The starting design was an 85-residue minibinder lying along a bacterial LpdD-like chaperone-like domain-containing protein. Its first strand paired with a target strand, while its first helix covered a neighbouring hydrophobic patch. Nothing was tested in the lab: all structures and binding outcomes here are a model's predictions.

Target: MKRFPIKISKGRFKIEGLVQEIGQDILVSIWGGTHPHIGAVGIAIPRPSLRNPKKWSATSSNFTFVGHKEDTLVKNISEKLAAQLKRNVVVTAGVHWDGMTSREIKTIRNLAQKISDQILKKILLPHR

Starting design: QLIDEEDVREHLRFFEHVFRPFFRSGGHRFRVSFSYSELDDDGDSGPPLTVEFDFDARKTSADEIFREIRRAVLRRVREENRRRQ

Folding the sequences together gives this model.
């Protein structure tokens, strides 16, 4: 079983997490901001793309507590990881900073993309 | 190309296995979203098939919640498949 931390930041936004490989399944937990919590949980299962069978895509679902907006985050991370790794993925997220602007929300989404890339790199290419 | 209903059923069984413990009497209000996605570089391939729900676990049992999710998702999959044919 392989387990490793992840960290990423941009300005005042710091996101931390833990990645755990459990057999073929991947569990990712991420958190950040002023109040620790879990606002959403997402899952994704890989499958071949209907439009391009040479590529992979995913089917996903998420569960989000009312008042929390991490649904897009867990969806995007879980789908990307599942499709790229061809493994089942579970993602939990609790990220919140007070007073976020629309631009800052976009920044958080961009950080989520970078988190996915960091995870993929560590799993697929763990050492040089 | 048609959505494979068994892929959807497998996903929903996995979803239920993971999330059933969160749906207890006296629980929470929550949102559920299901997506059958086709990933690409920019997302211009058209929207995924998405079905969304709002539940109040204080008013609805776990069995009823999962039955409704399964029923609604499969109905939408079947409607989408008919449109594609």
């Amino acid at each position: 079983m392989k387990r490793f931390p992840i960290k990423i930041s941009k300005g005042r936004f710091k996101i931390e997490g833990l990645v755990q490989e459990i057999g073929q399944d991947i569990l990712v937990s991420i958190w950040g901001g002023t109040h620790p919590h879990i606002g959403a949980v997402g899952i994704a299962i890989p499958r071949p793309s209907l439009r391009n069978p040479k590529k992979w895509s995913a089917t996903s679902s998420n569960f989000t507590f009312v008042g929390h907006k991490e649904d897009t985050l867990v969806k995007n991370i879980s789908e990307k990881l599942a499709a790229q790794l061809k493994r089942n993925v579970v993602v939990t997220a609790g990220v919140h900073w007070d007073g976020m602007t629309s631009r800052e929300i976009k920044t958080i989404r961009n950080l989520a993309q970078k988190i996915s890339d960091q995870i993929l790199k560590k799993i697929l290419l763990p050492h040089r | 190309q048609l959505i494979d209903e068994e892929d959807v059923r497998e996903h929903l069984r996995f979803f239920e296995h993971v999330f059933r413990p969160f749906f207890r009497s006296g629980g929470h209000r929550f949102r559920v979203s299901f997506s059958y996605s086709e990933l690409d570089d920019d997302g211009d391939s058209g929207p995924p098939l998405t079905v969304e729900f709002d539940f109040d676990a204080r008013k609805t049992s776990a069995d009823e919640i999962f039955r409704e999710i399964r029923r609604a998702v499969l109905r939408r999959v079947r409607e989408e498949n008919r449109r594609r044919q």

The binder's helix set His11, Phe14, Phe15 and Phe19 around target Ile43. Near opposite ends of the paired strand, binder Arg31 and Glu38 formed salt bridges with target Asp71 and Arg47, respectively. Each candidate was made from, and compared with, the best design so far, called the parent sequence. Only improvements were carried forward.

## Candidate 1: E38S, R84N

E38S with R84N gave a poorer predicted binder. Serine gave up glutamate's salt bridge to target Arg47 and hydrogen bonds to Ser49 and Leu50. That seems the likelier cause, since binder Arg84 had only grazed the target.

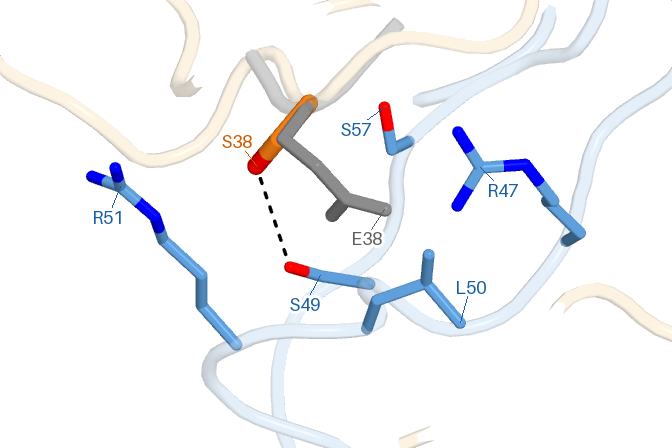
E38S beside target Arg47, Ser49 and Leu50, with the old side chain gray, the new one orange and target residues blue. Dashes in these pictures mark polar contacts in a single prediction; the text goes by what most predictions agree on, which may be fewer bonds.

## Candidate 2: F14S, Y36W, E38Y, L39I

With F14S, Y36W, E38Y and L39I, the design was predicted to bind far more weakly. Binder Ser14 lost phenylalanine's contacts with target Ile43 and Ile45, positions 36 and 38 lost their polar links to target Arg47, and the binder shifted. No single mutation could be blamed.

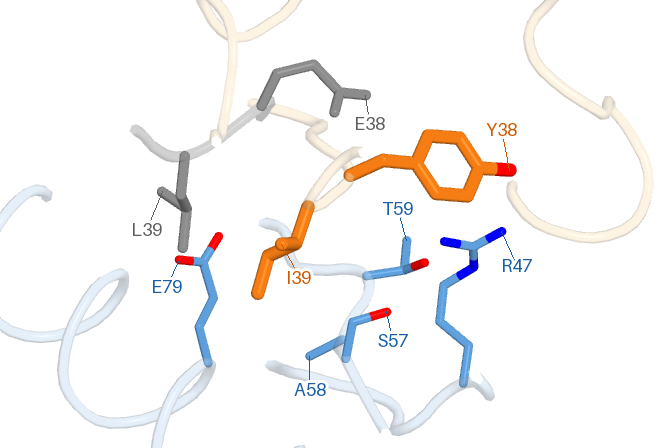
E38Y and L39I near target Arg47, Ala58 and Thr59, with the old binder overlaid on the new pose.

## Candidate 3: S35N

S35N made a better predicted binder and entered the parent sequence. Asparagine kept the strand's backbone pairing with target Ser60, added another hydrogen bond to it and reached target Lys75. Its longer polar side chain probably spanned a gap that serine could not.

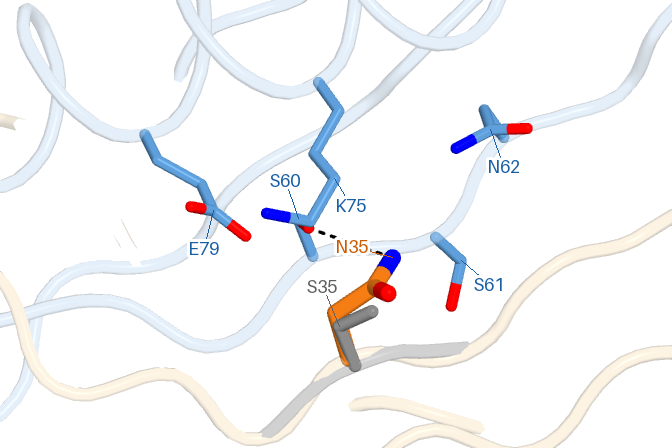
S35N among target Ser60, Asn62 and Lys75.

## Candidate 4: H28Y, F30M

The pair H28Y and F30M weakened predicted binding. Binder loop position 28 still touched target Phe65, and strand position 30 still met target Phe63. Distant binder Gln1 left target Leu50, but the contacts offered no clear explanation.

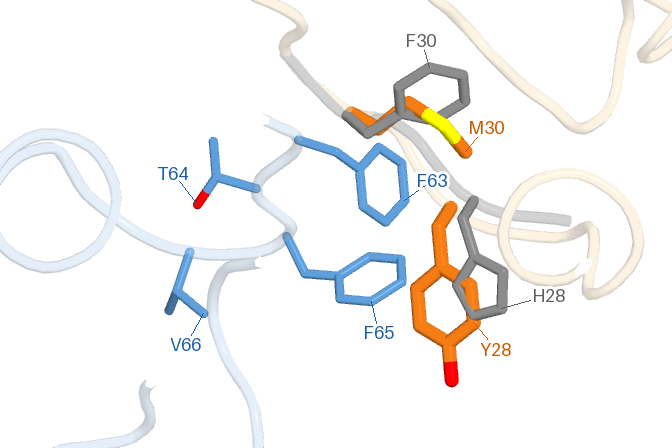
F30M and H28Y next to target Phe63 and Phe65.

## Candidate 5: E38D

E38D alone produced a far poorer predicted binder. Aspartate kept glutamate's contacts, including the salt bridge to target Arg47, but binder Tyr36 lost its hydrogen bond to that arginine, and binder Ser37 its bond to target Ser57. The shorter acid may have strained its neighbours in this parent sequence.

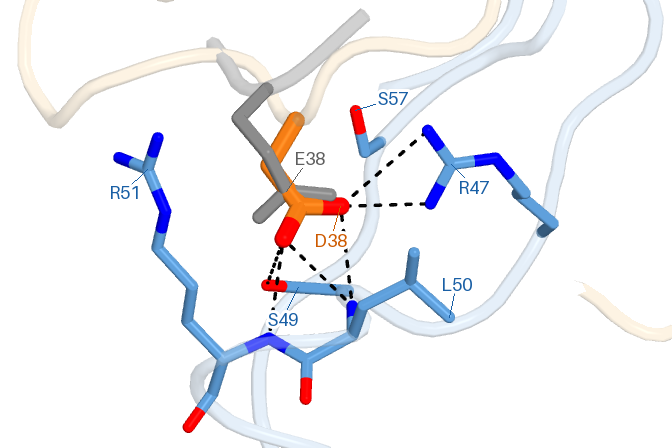
E38D facing target Arg47, Ser49 and Leu50.

## Candidate 6: F34L, E38D

Combining F34L with E38D made predicted binding much weaker. Strand position 34 traded target Thr59 for Ser61, and binder Asn35 lost its extra hydrogen bond to target Ser60. Because E38D had been so costly alone, leucine's share was unclear.

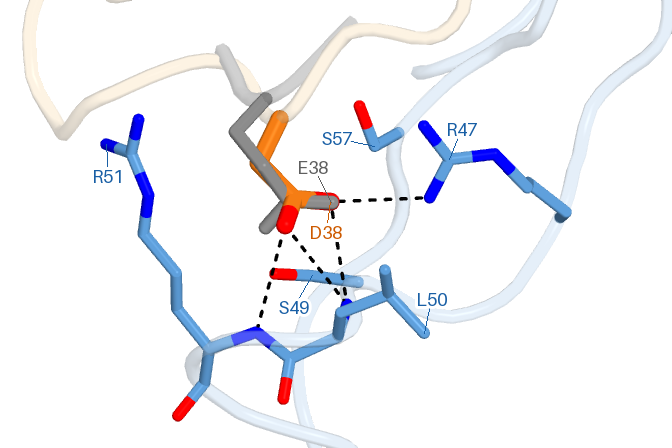
E38D with target Arg47, Leu50 and Arg51.

## Candidate 7: F34S, S37G

The candidate carrying F34S and S37G was predicted to bind far more weakly. Binder Ser34 bonded to target Ser61 but lost the ring's contact with Thr59. Binder Gly37 dropped hydrogen bonds to target Ala58 and Glu79, and its flexibility may have loosened the strand.

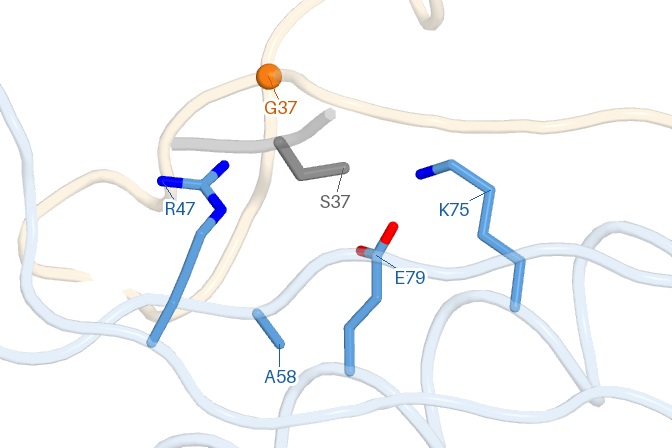
S37G near target Arg47, Ala58 and Glu79.

## Candidate 8: R29L

R29L, at the start of the strand, yielded a poorer predicted binder. Leucine preserved both backbone pairing and contact with target Val66. The cost may have been indirect, as binder Arg31 lost its packing against target Thr64 and its hydrogen bond to His68.

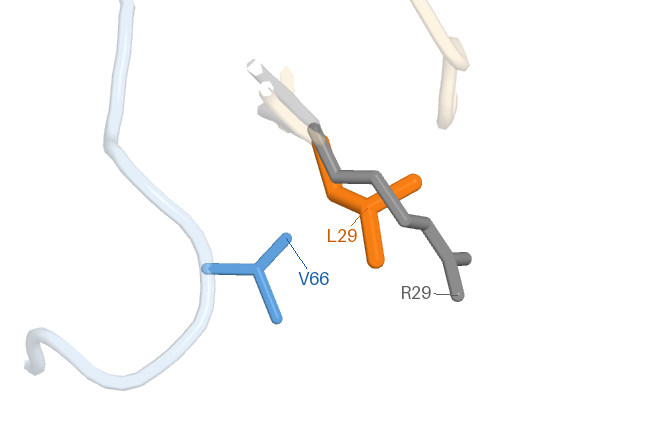
R29L beside target Val66.

## Candidate 9: F19K, R31N

Predicted binding fell sharply with F19K and R31N. Lysine brought a charge to the helix's hydrophobic face and lost contact with target Val41 and Ile43. Asparagine kept the strand pairing but could not form a salt bridge with target Asp71. Either loss could have mattered.

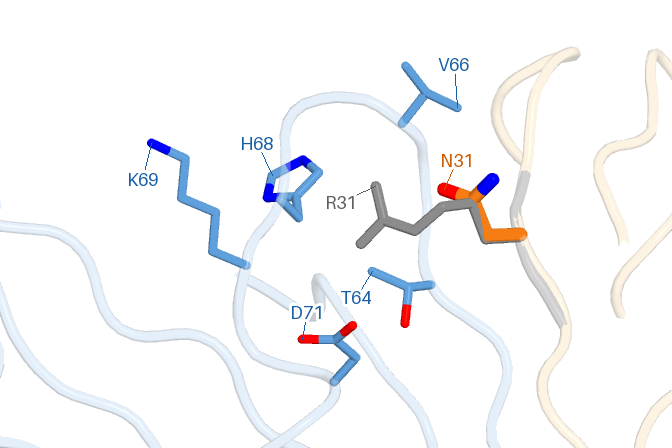
R31N near target Thr64, His68 and Asp71.

## Candidate 10: F15M, G26S

With F15M and G26S, the design was predicted to bind more tightly, and both were kept. Methionine retained the contacts with target Ile43 and Ser61, while binder Phe19 gained target Ser61 and Asn62. A flexible neighbour perhaps let that ring settle. Binder Ser26 made no lasting contact, though it could have affected its loop.

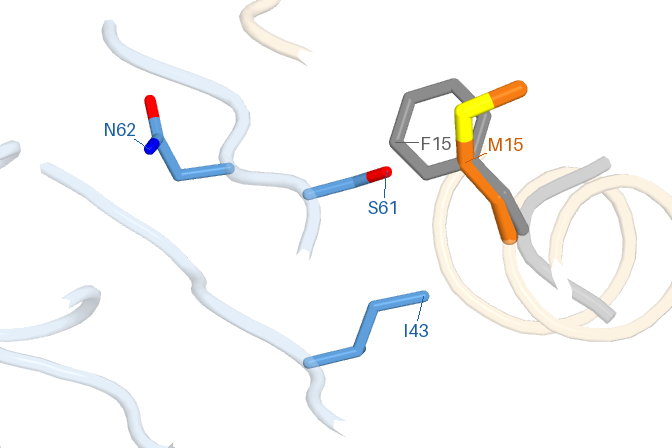
F15M against target Ile43, Ser61 and Asn62.

## Candidate 11: R31H, S37V

R31H plus S37V gave a poorer predicted binder. Histidine, shorter and usually neutral, lost arginine's links to target His68 and Asp71. Valine gained a backbone bond to target Ser57 but lost those to Ala58 and Glu79, apparently a poor exchange along this polar stretch.

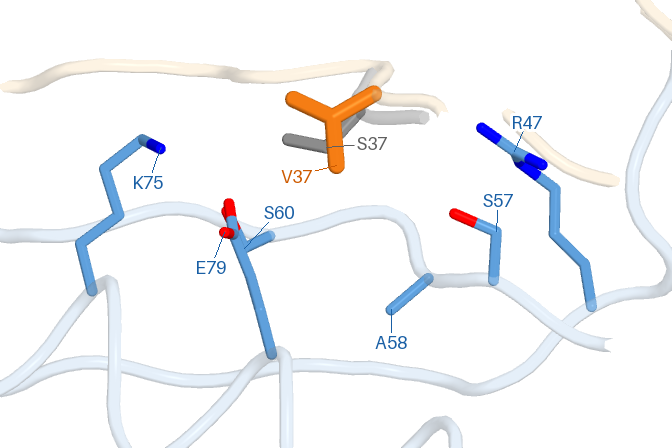
S37V among target Ser57, Ala58 and Glu79.

## Candidate 12: F19M, R29N, R31I, L39Y

Together, F19M, R29N, R31I and L39Y made a far poorer predicted binder. Binder Tyr39 gained a hydrogen bond to target Glu79. That was presumably outweighed as methionine lost target Ser61 and Asn62, asparagine lost backbone pairing with target Val66, and isoleucine removed the salt bridge to target Asp71.

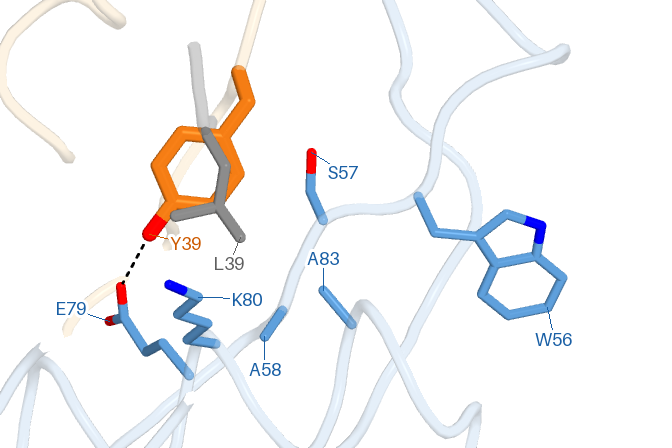
L39Y near target Ser57 and Glu79.

## Candidate 13: Q1N

Q1N left predicted binding essentially unchanged and was not kept. A glancing contact with target Leu50 became a hydrogen bond to its backbone, perhaps worth little at a mobile chain end.

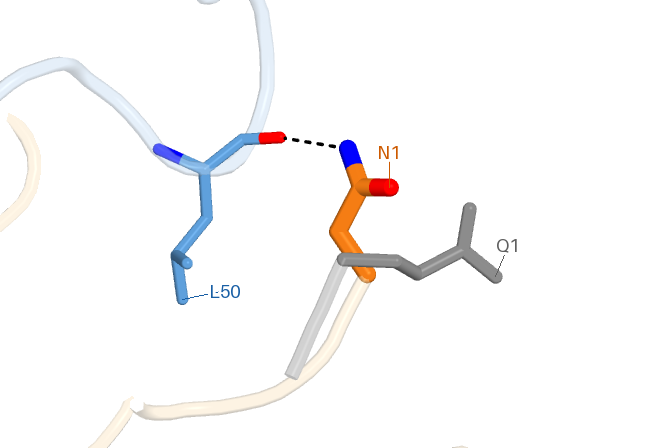
Q1N beside target Leu50.

## Candidate 14: S33R

The S33R candidate was predicted to bind about as tightly as the parent sequence, which stayed in place. Arginine kept the backbone pairing with target Asn62 and added a salt bridge to Asp71. Binder Arg31 already engaged that acid, possibly limiting the benefit.

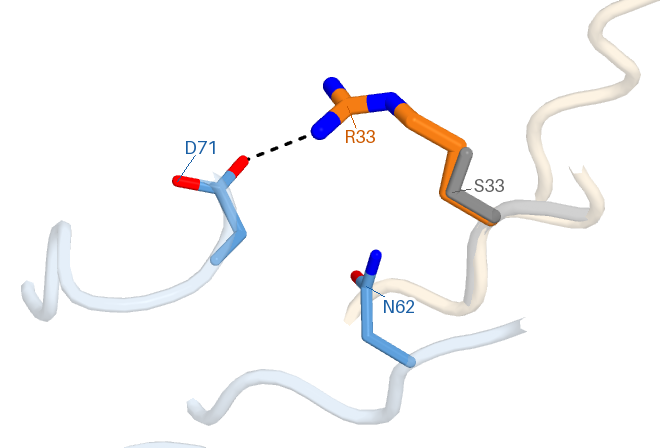
S33R with target Asn62 and Asp71.

## Candidate 15: D7H, S33R, E38D, P48I

D7H, S33R, E38D and P48I produced a better predicted binder, which became the parent sequence. Previously idle binder positions joined the interface: His7 on the helix met target Ile45 and Arg47 and hydrogen-bonded to Thr59, while Ile48 on the binder's second strand rested against target Leu50. Binder Arg33 and Asp38 formed salt bridges with target Asp71 and Arg47, although binder Ser37 lost its bonds to target Ala58 and Glu79.

Alone, S33R had been neutral and E38D very costly in an earlier parent sequence. The new contacts at positions 7 and 48 were therefore plausible sources of the gain, but neither was isolated.

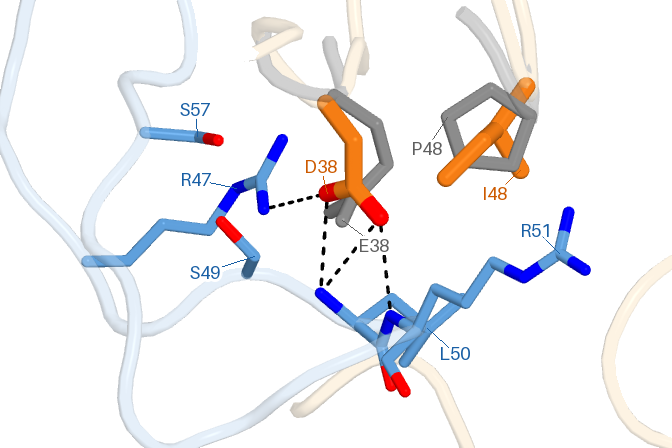
E38D and P48I around target Arg47, Leu50 and Arg51.

## Candidate 16: E10A, V32L, D38L, I48A

With E10A, V32L, D38L and I48A, the design was predicted to bind more weakly. Binder Leu32 sat more firmly against target Phe63, and position 10 still only brushed target Ile45. The likelier costs were binder Leu38 losing the salt bridge to target Arg47 and binder Ala48 falling short of target Leu50.

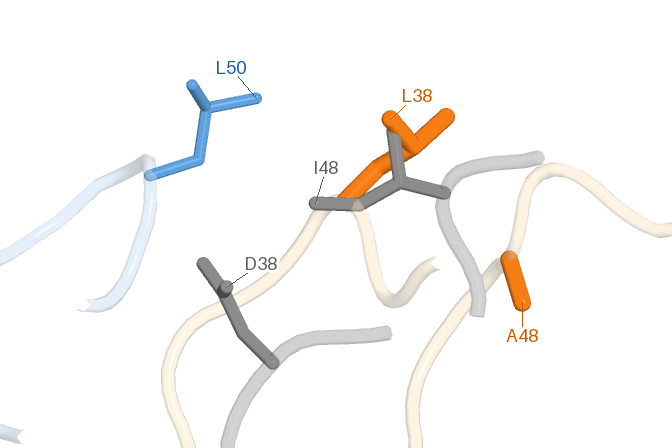
D38L and I48A near target Leu50, with the old binder overlaid on the new pose.

## Candidate 17: M15W, F34W, N35Q, Y36L

M15W, F34W, N35Q and Y36L led to much weaker predicted binding. Glutamine lost asparagine's extra hydrogen bond to target Ser60, and leucine lost tyrosine's bond to target Arg47 and its contacts with Leu50 and Thr59. Both tryptophans kept their predecessors' partners, but their bulk may have displaced binder Phe19, which left target Ile43 and Ser61.

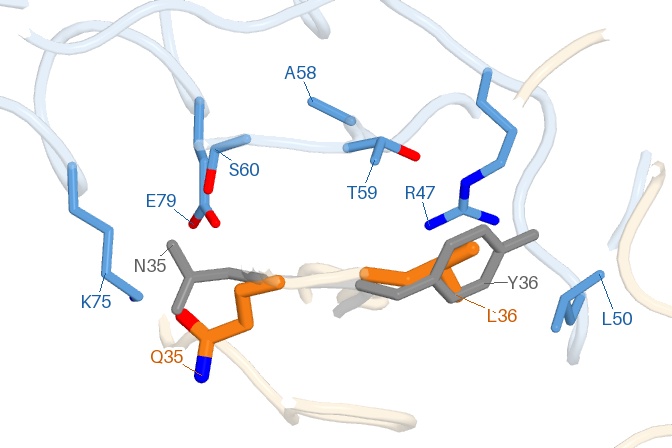
N35Q and Y36L among target Arg47, Leu50, Ser60 and Lys75.

## What this target wants

The best design was candidate 15, a far better predicted binder than the start, with a confidently modelled interface. It carried D7H, F15M, G26S, S33R, S35N, E38D and P48I.

Final design: QLIDEEHVREHLRFMEHVFRPFFRSSGHRFRVRFNYSDLDDDGDSGPILTVEFDFDARKTSADEIFREIRRAVLRRVREENRRRQ

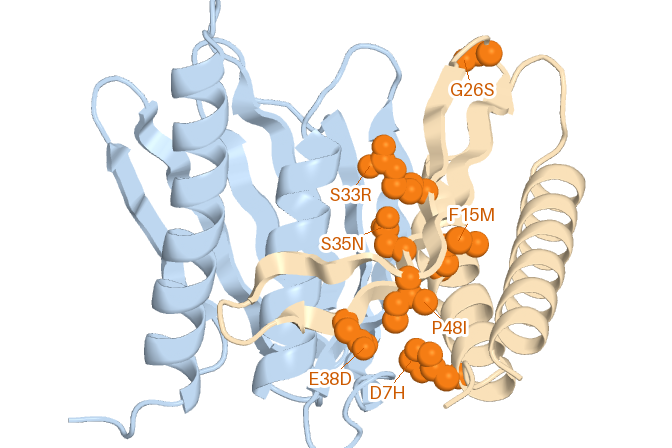
The final complex, with the target pale blue, the binder pale orange and side chains that differ from the start as orange spheres.

The predictions favored a binder strand paired with target Ser60, Asn62, Thr64 and Val66, beside a helix covering target Val41, Ile43, Ile45 and Phe63. On that helix, they favored phenylalanines at 14 and 19 with flexible methionine at 15, and the best design placed histidines at 7 and 11 by target Thr59.

Along the binder's strand, the preferences were more polar: arginine at 29, arginine at 31 near target Asp71, asparagine at 35 for target Ser60, and tyrosine at 36 with an acid at 38 for target Arg47. Glutamate was the safer acid, since aspartate succeeded only alongside other mutations, including an isoleucine at 48 reaching target Leu50.

Candidates fared worse when they put polar residues at binder positions 14 or 19, removed the charge at 31 or 38, or replaced Phe34, Tyr36 or Ser37. Those mutations came in groups, so the predictions argue for avoiding them without establishing the cost of each.